The target is a DinB-like domain-containing protein from Bacillales.

Target sequence: MNPNMLETRHELIALVQSLNEEELNTPAPSGGWTVAQVVEHLAVAEVNFLKLVDHAIRQRKIGRADTKDFSIVRDRSVKMKAQHEPSAIRRDHEECLTMLQQSRKKTELFITEHKDIEQYIVSHPRFGDIPATSVFTLIAEHENRHIDQIKEILESIK

Starting minibinder sequence: SPSFFTEEQDRDFEEQYEEFKEILREQIEKVKAYAEEAGLDGEEAKELVREFLEDVADEPDFLDNPPYMMAVQAFMEELNQ

A model of the two together, with the target as the first chain:
């Protein structure tokens, strides 16, 4: 498992475990997503990132590419606009943790069932050709971005 | 092959991907119409479409959205054929 994914998930789980149901489901005063909705987005997004790797494998995009600096993905000074909206369901921390555990188990199974992922490339519109294994780093950076968002939400609802 | 992903996961991804492709297709046709009106040749028109797709890839929302990434990349690959 990519060590960045392990570090970010450990922080995310600890953060979610520390919250009660009200904190998880209270939107920021400015509006936008609740913490529970950010968690749902992260779980769905992890699976969708895996589809990029699956596509490269199915297209047999074999090659070598240098990894890139993906730090821009975490940069919160760039505001997100329209996204696919998460559901409006209230969730407790156990439900949130289950969603995260299910998406991470999917990632673990994907890595186990697809040997030699390192031989493939993903053609990324922004980063160009990157190793397919760099998608796991993208998952971690995207998760870091949303951990920072969760901290912003929690600060704003105090 | 048997899908690694659930039917719901496949459907959700495919629906977003097709929606983004339709949006991008409409924008690309506008770029091509501009190129035709300006008297640009086929290679010049392709270059304008490439510039448009590169601008989309620089948008903030792009990095948070794998179906959108795949849709943009599909048009970039089509353009290079």
């Amino acid at each position: 498992m990519n060590p960045n994914m392990l570090e970010t998930r450990h922080e995310l789980i600890a953060l979610v475990q520390s919250l009660n149901e009200e904190e998880l489901n209270t939107p920021a005063p400015s509006g936008g997503w609740t913490v529970a909705q950010v968690v749902e987005h992260l779980a769905v997004a992890e699976v969708n990132f895996l589809k990029l790797v699956d596509h490269a494998i199915r297209q047999r995009k074999i090659g070598r590419a240098d990894t890139k600096d993906f730090s821009i993905v975490r940069d919160r000074s760039v505001k997100m606009k329209a996204q696919h909206e998460p559901s409006a369901i209230r969730r407790d921390h156990e439900e949130c943790l289950t969603m995260l555990q299910q998406s991470r188990k999917k990632t673990e199974l994907f890595i186990t069932e697809h040997k030699d992922i390192e031989q493939y490339i993903v053609s990324h519109p922004r980063f160009g050709d990157i190793p397919a294994t760099s998608v796991f780093t993208l998952i971690a950076e995207h998760e870091n971005r949303h951990i920072d968002q969760i901290k912003e939400i929690l600060e704003s609802i105090k | 092959s048997p899908s690694f992903f659930t039917e719901e996961q496949d459907r959700d991804f495919e629906e977003q991907y097709e929606e983004f492709k339709e949006i991008l297709r409409e924008q690309i046709e506008k770029v091509k119409a501009y190129a035709e009106e300006a008297g640009l040749d086929g290679e010049e028109a392709k270059e304008l479409v490439r510039e448009f797709l590169e601008d989309v890839a620089d948008e903030p929302d792009f990095l948070d959205n794998p179906p959108y990434m795949m849709a943009v990349q599909a048009f970039m690959e089509e353009l290079n054929q």

All structures and binding effects described here are computed predictions, and none has been measured.

## Design 1: F4Y

Phe4 sits in the binder's N-terminal loop, where it packs against the target's Lys106, Leu109, Phe110 and Glu113 and hydrogen bonds to Lys106 through its backbone. Against the running best, for now the starting sequence, F4Y is predicted to make a poorer binder.

Tyr4 adds a hydrogen bond to Glu113 and reaches the target's His114, but stops packing on Lys106. The new bond may not repay the cost of taking a hydroxyl out of water.

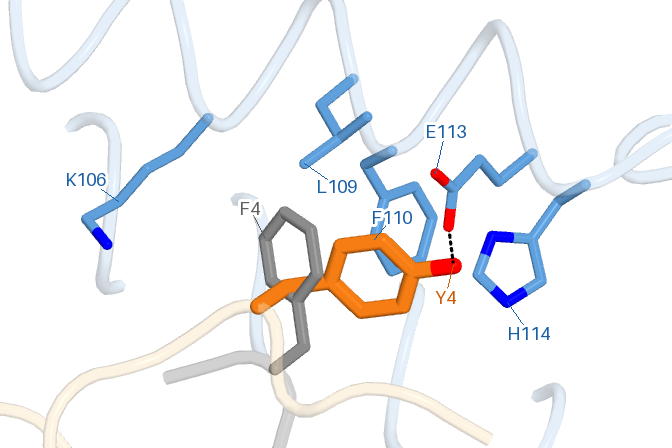
F4Y beside the target's Lys106, Leu109, Phe110, Glu113 and His114, with the old side chain in gray, the new one in orange and target residues in blue. Each close-up shows one of several predicted models, with close polar atoms joined by dashes; some don't hold up in repeat predictions, and the text doesn't count them.

## Design 2: F5H

The binder's next loop residue, Phe5, rests on the target's Val47, Leu50, Lys51, Asp54 and Phe110. With F5H, the predicted interface is far worse than that of the running best.

His5 cannot be placed reliably, so its contacts are unknown. A smaller, more polar ring is probably a poor match for the greasy surface of Val47, Leu50 and Phe110.

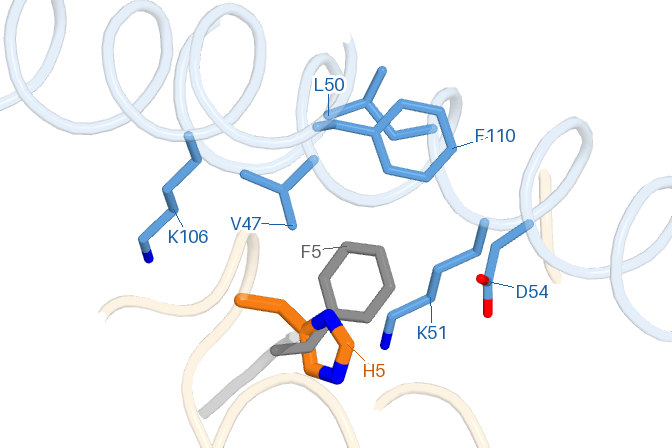
F5H with the target's Val47, Leu50, Lys51, Asp54, Lys106 and Phe110.

## Design 3: D64Y

Asp64, in the binder's third helix, hydrogen bonds to the target's His41, Gln83, His142 and His146 and packs on Met80. In the model, D64Y renders the binder about as sticky toward the target as before, and the running best stands.

Tyr64 abandons the polar network and lies against the target's Ile72, Val73 and Phe127, while the binder's Leu63 loses its hold on the latter two. Fresh hydrophobic packing may roughly offset what is lost.

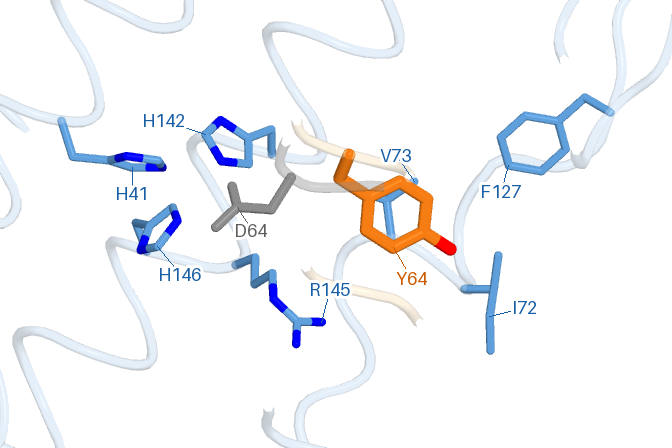
D64Y with the target's His41, Ile72, Val73, Phe127, His142 and His146.

## Design 4: D64N

This mutation keeps the shape of the binder's Asp64 but removes the charge that faces the target's histidines. Against the running best, D64N is predicted to leave binding essentially unchanged, and it is not adopted.

Asn64 hydrogen bonds to the backbone of the target's Val73 and packs on Val73 and His142. The original hydrogen bonds are gone, which again suggests that other contacts can stand in for them.

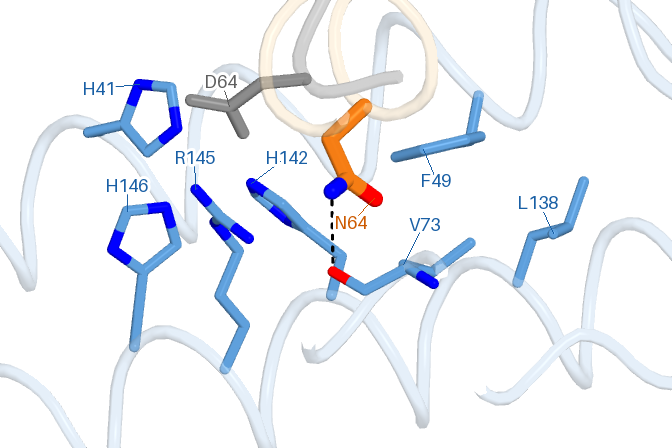
D64N with the target's His41, Val73, His142, Arg145 and His146.

## Design 5: Q16R

Gln16, in the binder's first helix, packs against the target's His84. With Q16R, the predicted interface is better than that of the running best, and this design takes its place.

Arg16 still leans on His84, and the contact changes appear elsewhere. The binder's Asp12 gains a hydrogen bond to the target's Asn48, and its Glu59 and Asp61 make new contacts with Met80, while a little packing on Lys81 and Pro125 is lost. The longer, positive side chain may suit His84 or help position Asp12, one turn away.

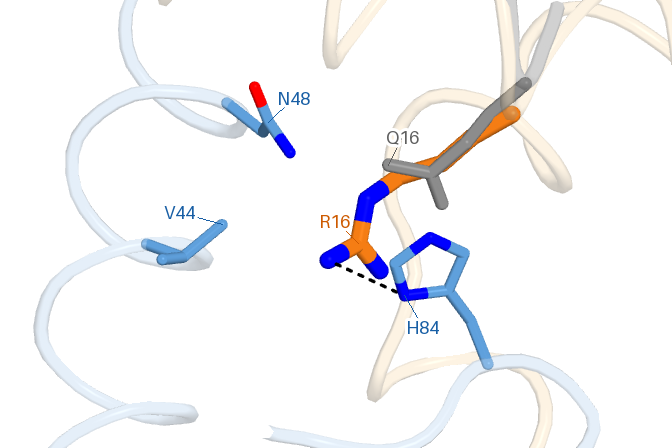
Q16R with the target's Val44, Asn48 and His84.

## Design 6: F4A

This mutation removes the ring that the binder's Phe4 lays across the target's Lys106, Leu109, Phe110 and Glu113. In the model, F4A renders the binder far less sticky toward the target than the running best.

Ala4 keeps the backbone hydrogen bond to Lys106 but packs only on Phe110, and the binder's Asp12 loses its bond to the target's Asn48. A methyl group probably covers too little of this patch.

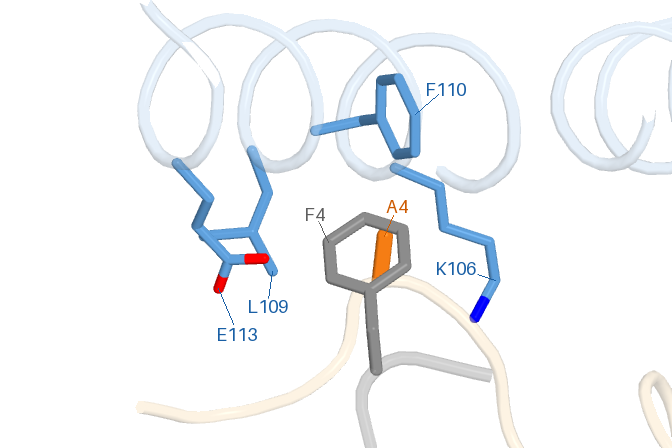
F4A with the target's Lys106, Leu109, Phe110 and Glu113.

## Design 7: L63M

In the running best, Leu63 of the binder's third helix packs on the target's Val73 and Phe127. Against that design, L63M is predicted to make a poorer binder.

Met63 keeps Val73 and reaches the target's Ile72 and Arg126, but leaves Phe127. The contacts that arrived with Arg16 also disappear. Branched leucine may fit this spot more snugly than flexible methionine, although both are hydrophobic.

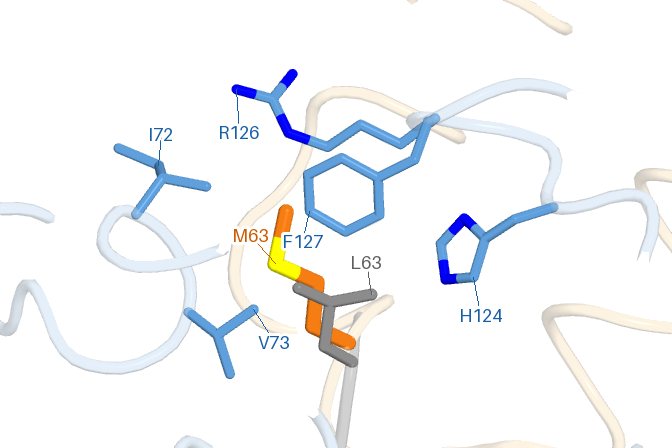
L63M with the target's Ile72, Val73, Arg126 and Phe127.

## Design 8: S3N

Ser3, in the binder's N-terminal loop, has no lasting contact with the target. With S3N, the predicted interface is about equal to that of the running best, which stays in place.

Asn3 does not engage the target either. Exchanging small polar residues at a position that probably faces water should matter little.

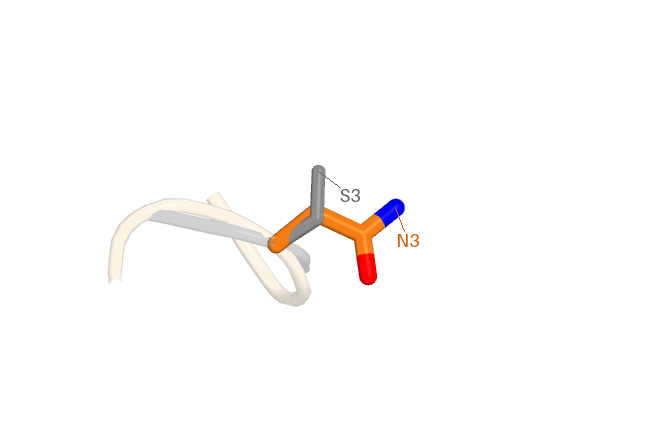
S3N, with no target residue near enough to be drawn.

## Design 9: P60E

Pro60, at the start of the binder's third helix, packs on the target's Val78. In the model, P60E renders the binder less sticky toward the target.

Glu60 keeps Val78 and adds the target's Lys79, though without a salt bridge. Nearby, the binder's Asp61 loses its hydrogen bond to the target's Met80 backbone, and Asp64 loses its bond to His146. Proline's rigidity may help hold this stretch in position.

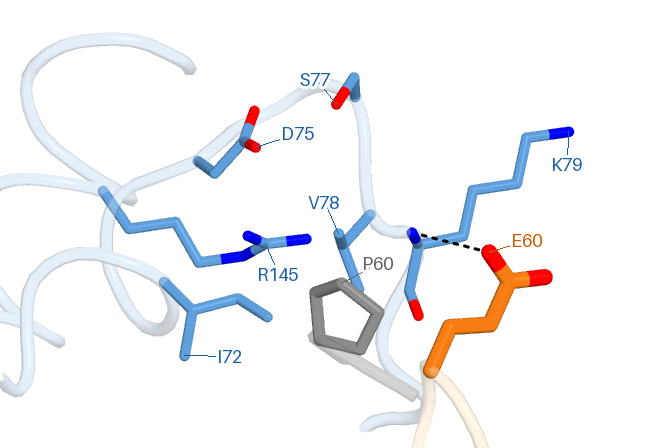
P60E with the target's Ile72, Val78, Lys79 and Arg145.

## Design 10: M69Q

Met69, in the binder's fourth helix, packs against the target's Phe49, Leu52, His124 and Pro125. Against the running best, M69Q is predicted to make a better binder. It is carried forward with Q16R as the new running best.

Gln69 gives up Phe49 and Leu52, but stays on His124 and Pro125 and forms a hydrogen bond to His124. The binder's Gln73 also regains its contact with Pro125. An amide on a side chain of similar length probably suits the polar histidine ring better than methionine does.

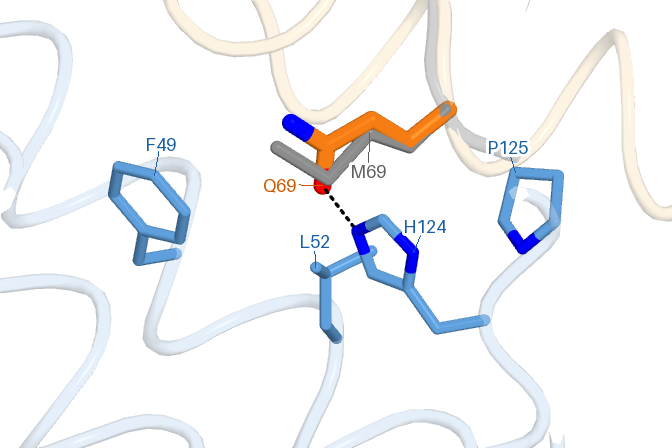
M69Q with the target's Phe49, Leu52, His124 and Pro125.

## Design 11: D61E

Asp61, in the binder's third helix, packs on the target's Met80 and hydrogen bonds to the backbone of Lys81. With D61E, the predicted interface is worse than that of the running best.

Glu61 packs on Lys81 but loses both original interactions. The charge is the same, so the likely problem is an extra methylene that fits awkwardly against this target loop.

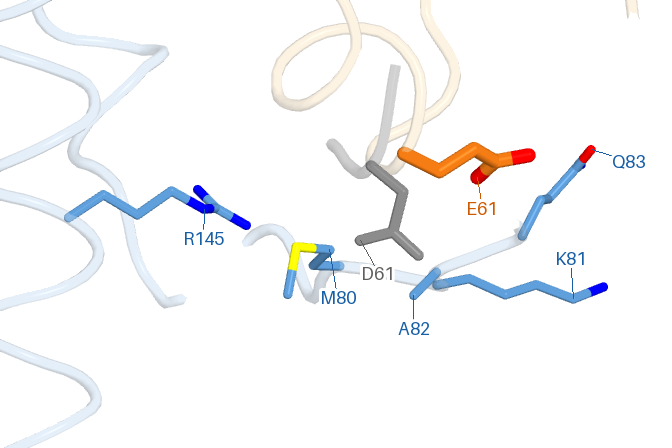
D61E with the target's Met80, Lys81, Ala82, Gln83 and Arg145.

## Design 12: Q9D

Gln9, in the binder's first helix, rests on the target's Val47. In the model, Q9D renders the binder less sticky toward the target.

Asp9 stays on Val47 and forms a salt bridge with the target's Lys106. However, the binder's Phe4 loses its backbone hydrogen bond to that same lysine, and Asp12 loses its bond to Asn48. The salt bridge may simply draw Lys106 away from an existing partner, while placing a charge beside a hydrophobic residue.

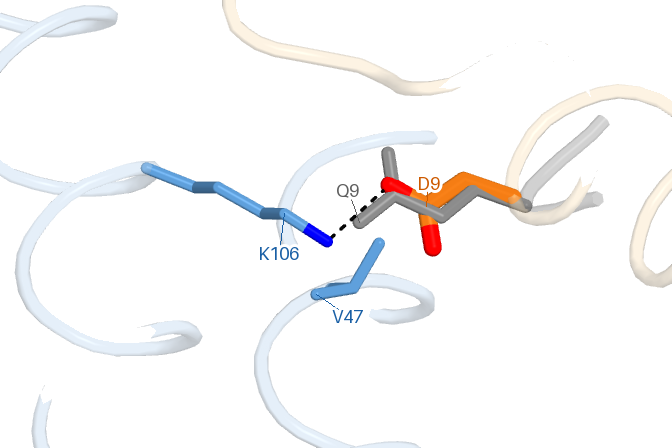
Q9D with the target's Val47 and Lys106.

## Design 13: F4A

F4A returns, now on a binder that carries Gln69, where Phe4 still covers the target's Lys106, Leu109, Phe110 and Glu113. Against the running best, it is predicted to make a poorer binder.

Ala4 touches Leu109 and Phe110 but loses the backbone hydrogen bond to Lys106. The penalty is milder than before, yet the same direction in two backgrounds supports a need for the large ring.

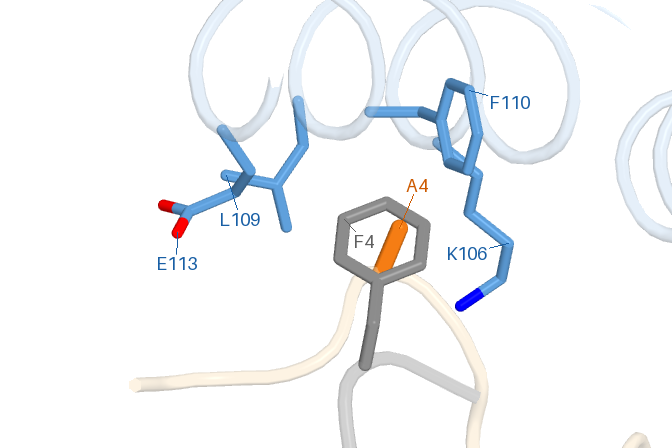
F4A in the Gln69 background, with the target's Lys106, Leu109, Phe110 and Glu113.

## Design 14: A57E

Ala57, in the binder's second helix, packs on the target's Pro125 and Arg126. With A57E, the predicted interface is worse than that of the running best.

Glu57 touches the same two residues and forms no salt bridge with the arginine. The binder's Met76 comes off Pro125, and hydrogen bonds to the target's Asn48 and Lys81 are lost. The larger, charged side chain may crowd a place that suits alanine.

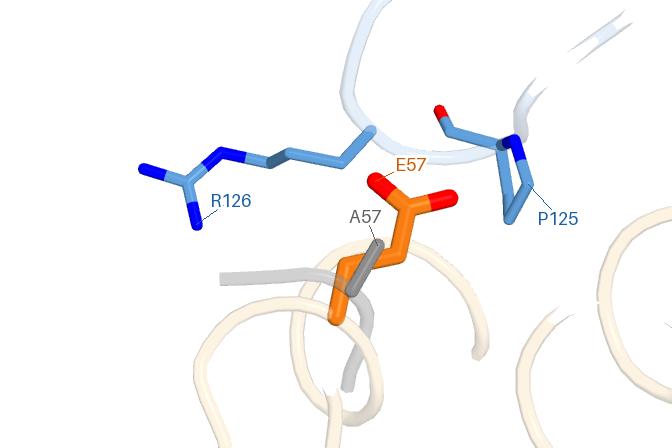
A57E with the target's Pro125 and Arg126.

## Design 15: Q9V

Here the binder's Gln9, which lies on the target's Val47, becomes a short hydrophobic residue. In the model, Q9V renders the binder neither more nor less sticky toward the target, and it is not kept.

Val9 packs on the target's Val44 as well as Val47, and the binder shifts on the surface. Its Phe5 gains contacts with the target's Ala43, Val44 and Met99, while its Phe4 leaves Lys106 and Leu109. The gains and losses appear to cancel.

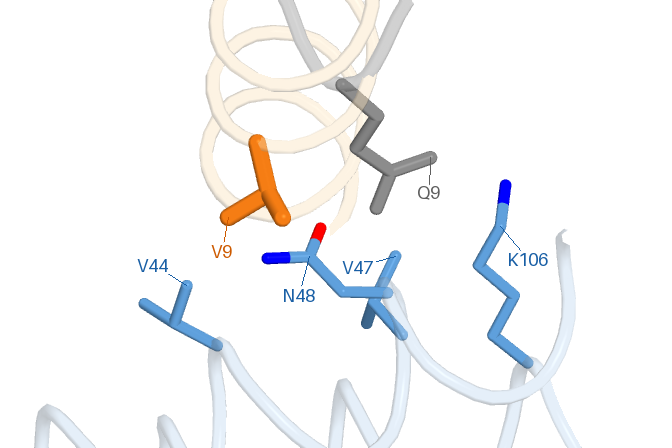
Q9V with the target's Val44, Val47, Asn48 and Lys106.

## Design 16: E59D

Glu59, in the loop before the binder's third helix, only grazes the target's Met80. Against the running best, E59D is predicted to make a far poorer binder.

Asp59 has no persistent contact with the target, and the binder's Asp12 loses its hydrogen bond to the target's Asn48. These small changes do not explain so large a drop. An effect on the loop's shape is possible.

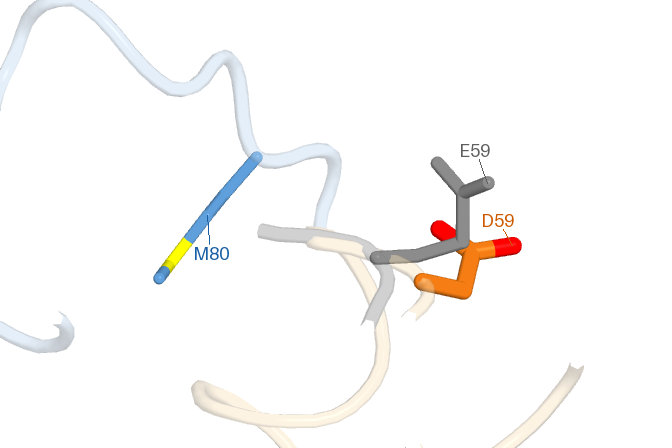
E59D with the target's Met80.

## Design 17: D61G

This mutation strips the side chain from the binder's Asp61, which packs on the target's Met80 and bonds to the Lys81 backbone. With D61G, the predicted interface is about equal to that of the running best, which is retained.

Gly61 just brushes Met80, and the binder's Tyr68 picks up a contact with the target's Gln83. Taken with D61E, this suggests that the position tolerates losing its side chain more readily than lengthening it.

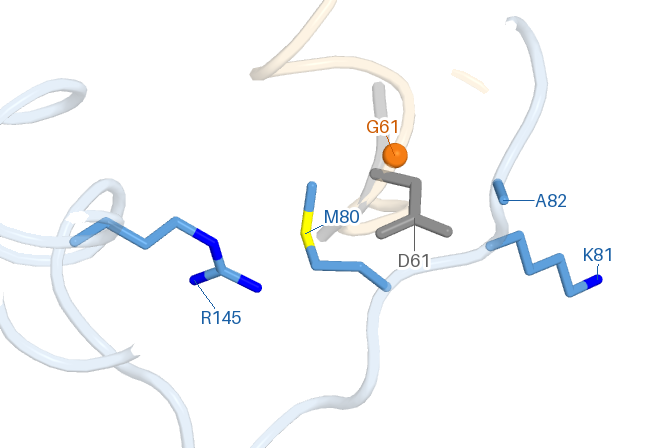
D61G with the target's Met80, Lys81, Ala82 and Arg145.

## Design 18: F13L

Phe13, in the binder's first helix, packs on the target's Asn48 and Lys51. In the model, F13L renders the binder far less sticky toward the target.

Leu13 holds only Lys51, and the neighboring Asp12 loses its hydrogen bond to Asn48. A broad, flat ring can probably span both the asparagine amide and the lysine's carbon chain, which leucine fails to do.

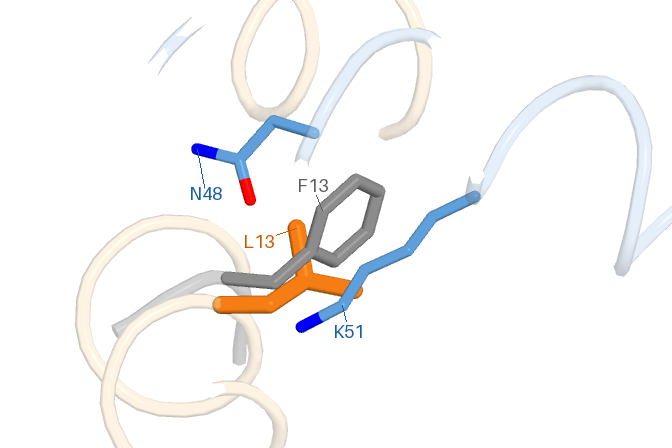
F13L with the target's Asn48 and Lys51.

## Design 19: D64S

In the running best, the binder's Asp64 packs on the target's His41, hydrogen bonds to His142 and His146, and forms a salt bridge with Arg145. Against that design, D64S is predicted to make a poorer binder.

Ser64 makes only glancing contact with the target's Ala45, His142 and Arg145, and the binder's Asp61 takes over the salt bridge. Tyrosine and asparagine, tried on the starting sequence, found substitute contacts around Val73. Serine seems too short to do the same.

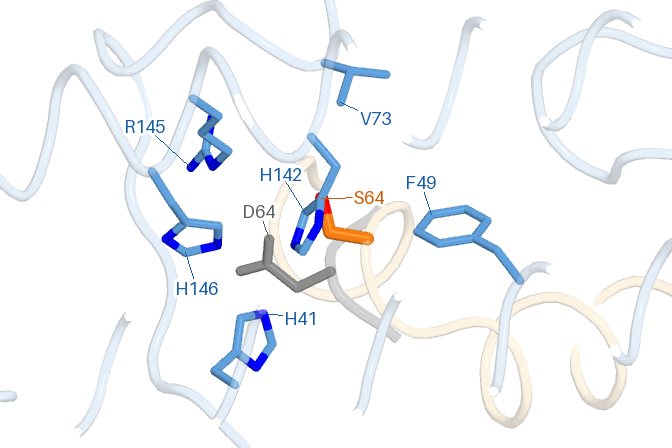
D64S with the target's His41, Val73, His142, Arg145 and His146.

## The final design

The best design overall is design 10, which carries Q16R and M69Q and is predicted to bind far better than the starting sequence, with a confidently modelled interface.

Final sequence: SPSFFTEEQDRDFEERYEEFKEILREQIEKVKAYAEEAGLDGEEAKELVREFLEDVADEPDFLDNPPYQMAVQAFMEELNQ

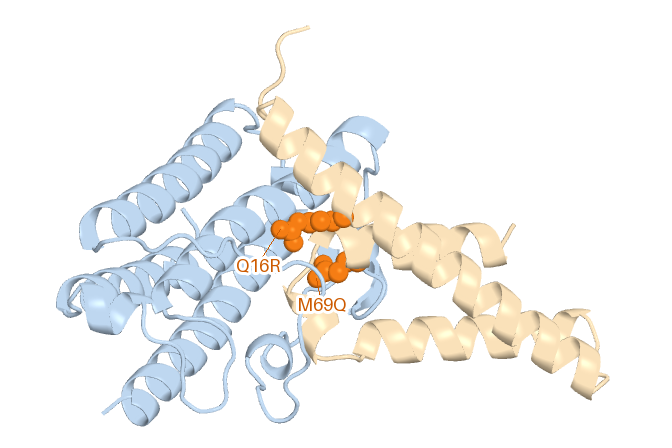
The whole final complex, with the target in pale blue, the binder in pale orange and the side chains changed by Q16R and M69Q as orange spheres.

## What this target wants from a binder

The predictions favor phenylalanine at binder positions 4, 5 and 13. Phe4 covers the target's Leu109 and Phe110, Phe5 lies on Val47, Leu50 and Phe110, and Phe13 spans Asn48 and Lys51. Every smaller or more polar replacement tried at these positions lowers predicted binding.

They also favor arginine at binder position 16, against the target's His84, and glutamine at 69, where it can hydrogen bond to His124. The bond from the binder's Asp12 to the target's Asn48 disappears in many of the weaker models, though no mutation tests it directly. Salt bridges from the binder's Asp10, Asp58 and Glu77 to the target's Lys51, Arg126 and Lys61 are likewise untested, as is the packing of Pro66 and Met70 on the target's Leu52.

In and around the binder's third helix, the models prefer a small Ala57, a rigid Pro60 and a branched Leu63, along with Glu59 for reasons that remain unclear. Position 64 seems to need enough reach to engage either the target's histidines or the surface around Val73. Position 3 accepts asparagine, 9 accepts valine and 61 accepts glycine, all without predicted gain.

The changes to avoid, by these predictions, include new acidic residues at binder positions 9, 57 and 60, a longer side chain at 61 and serine at 64. A new hydrogen bond or salt bridge is best judged together with the contacts it displaces.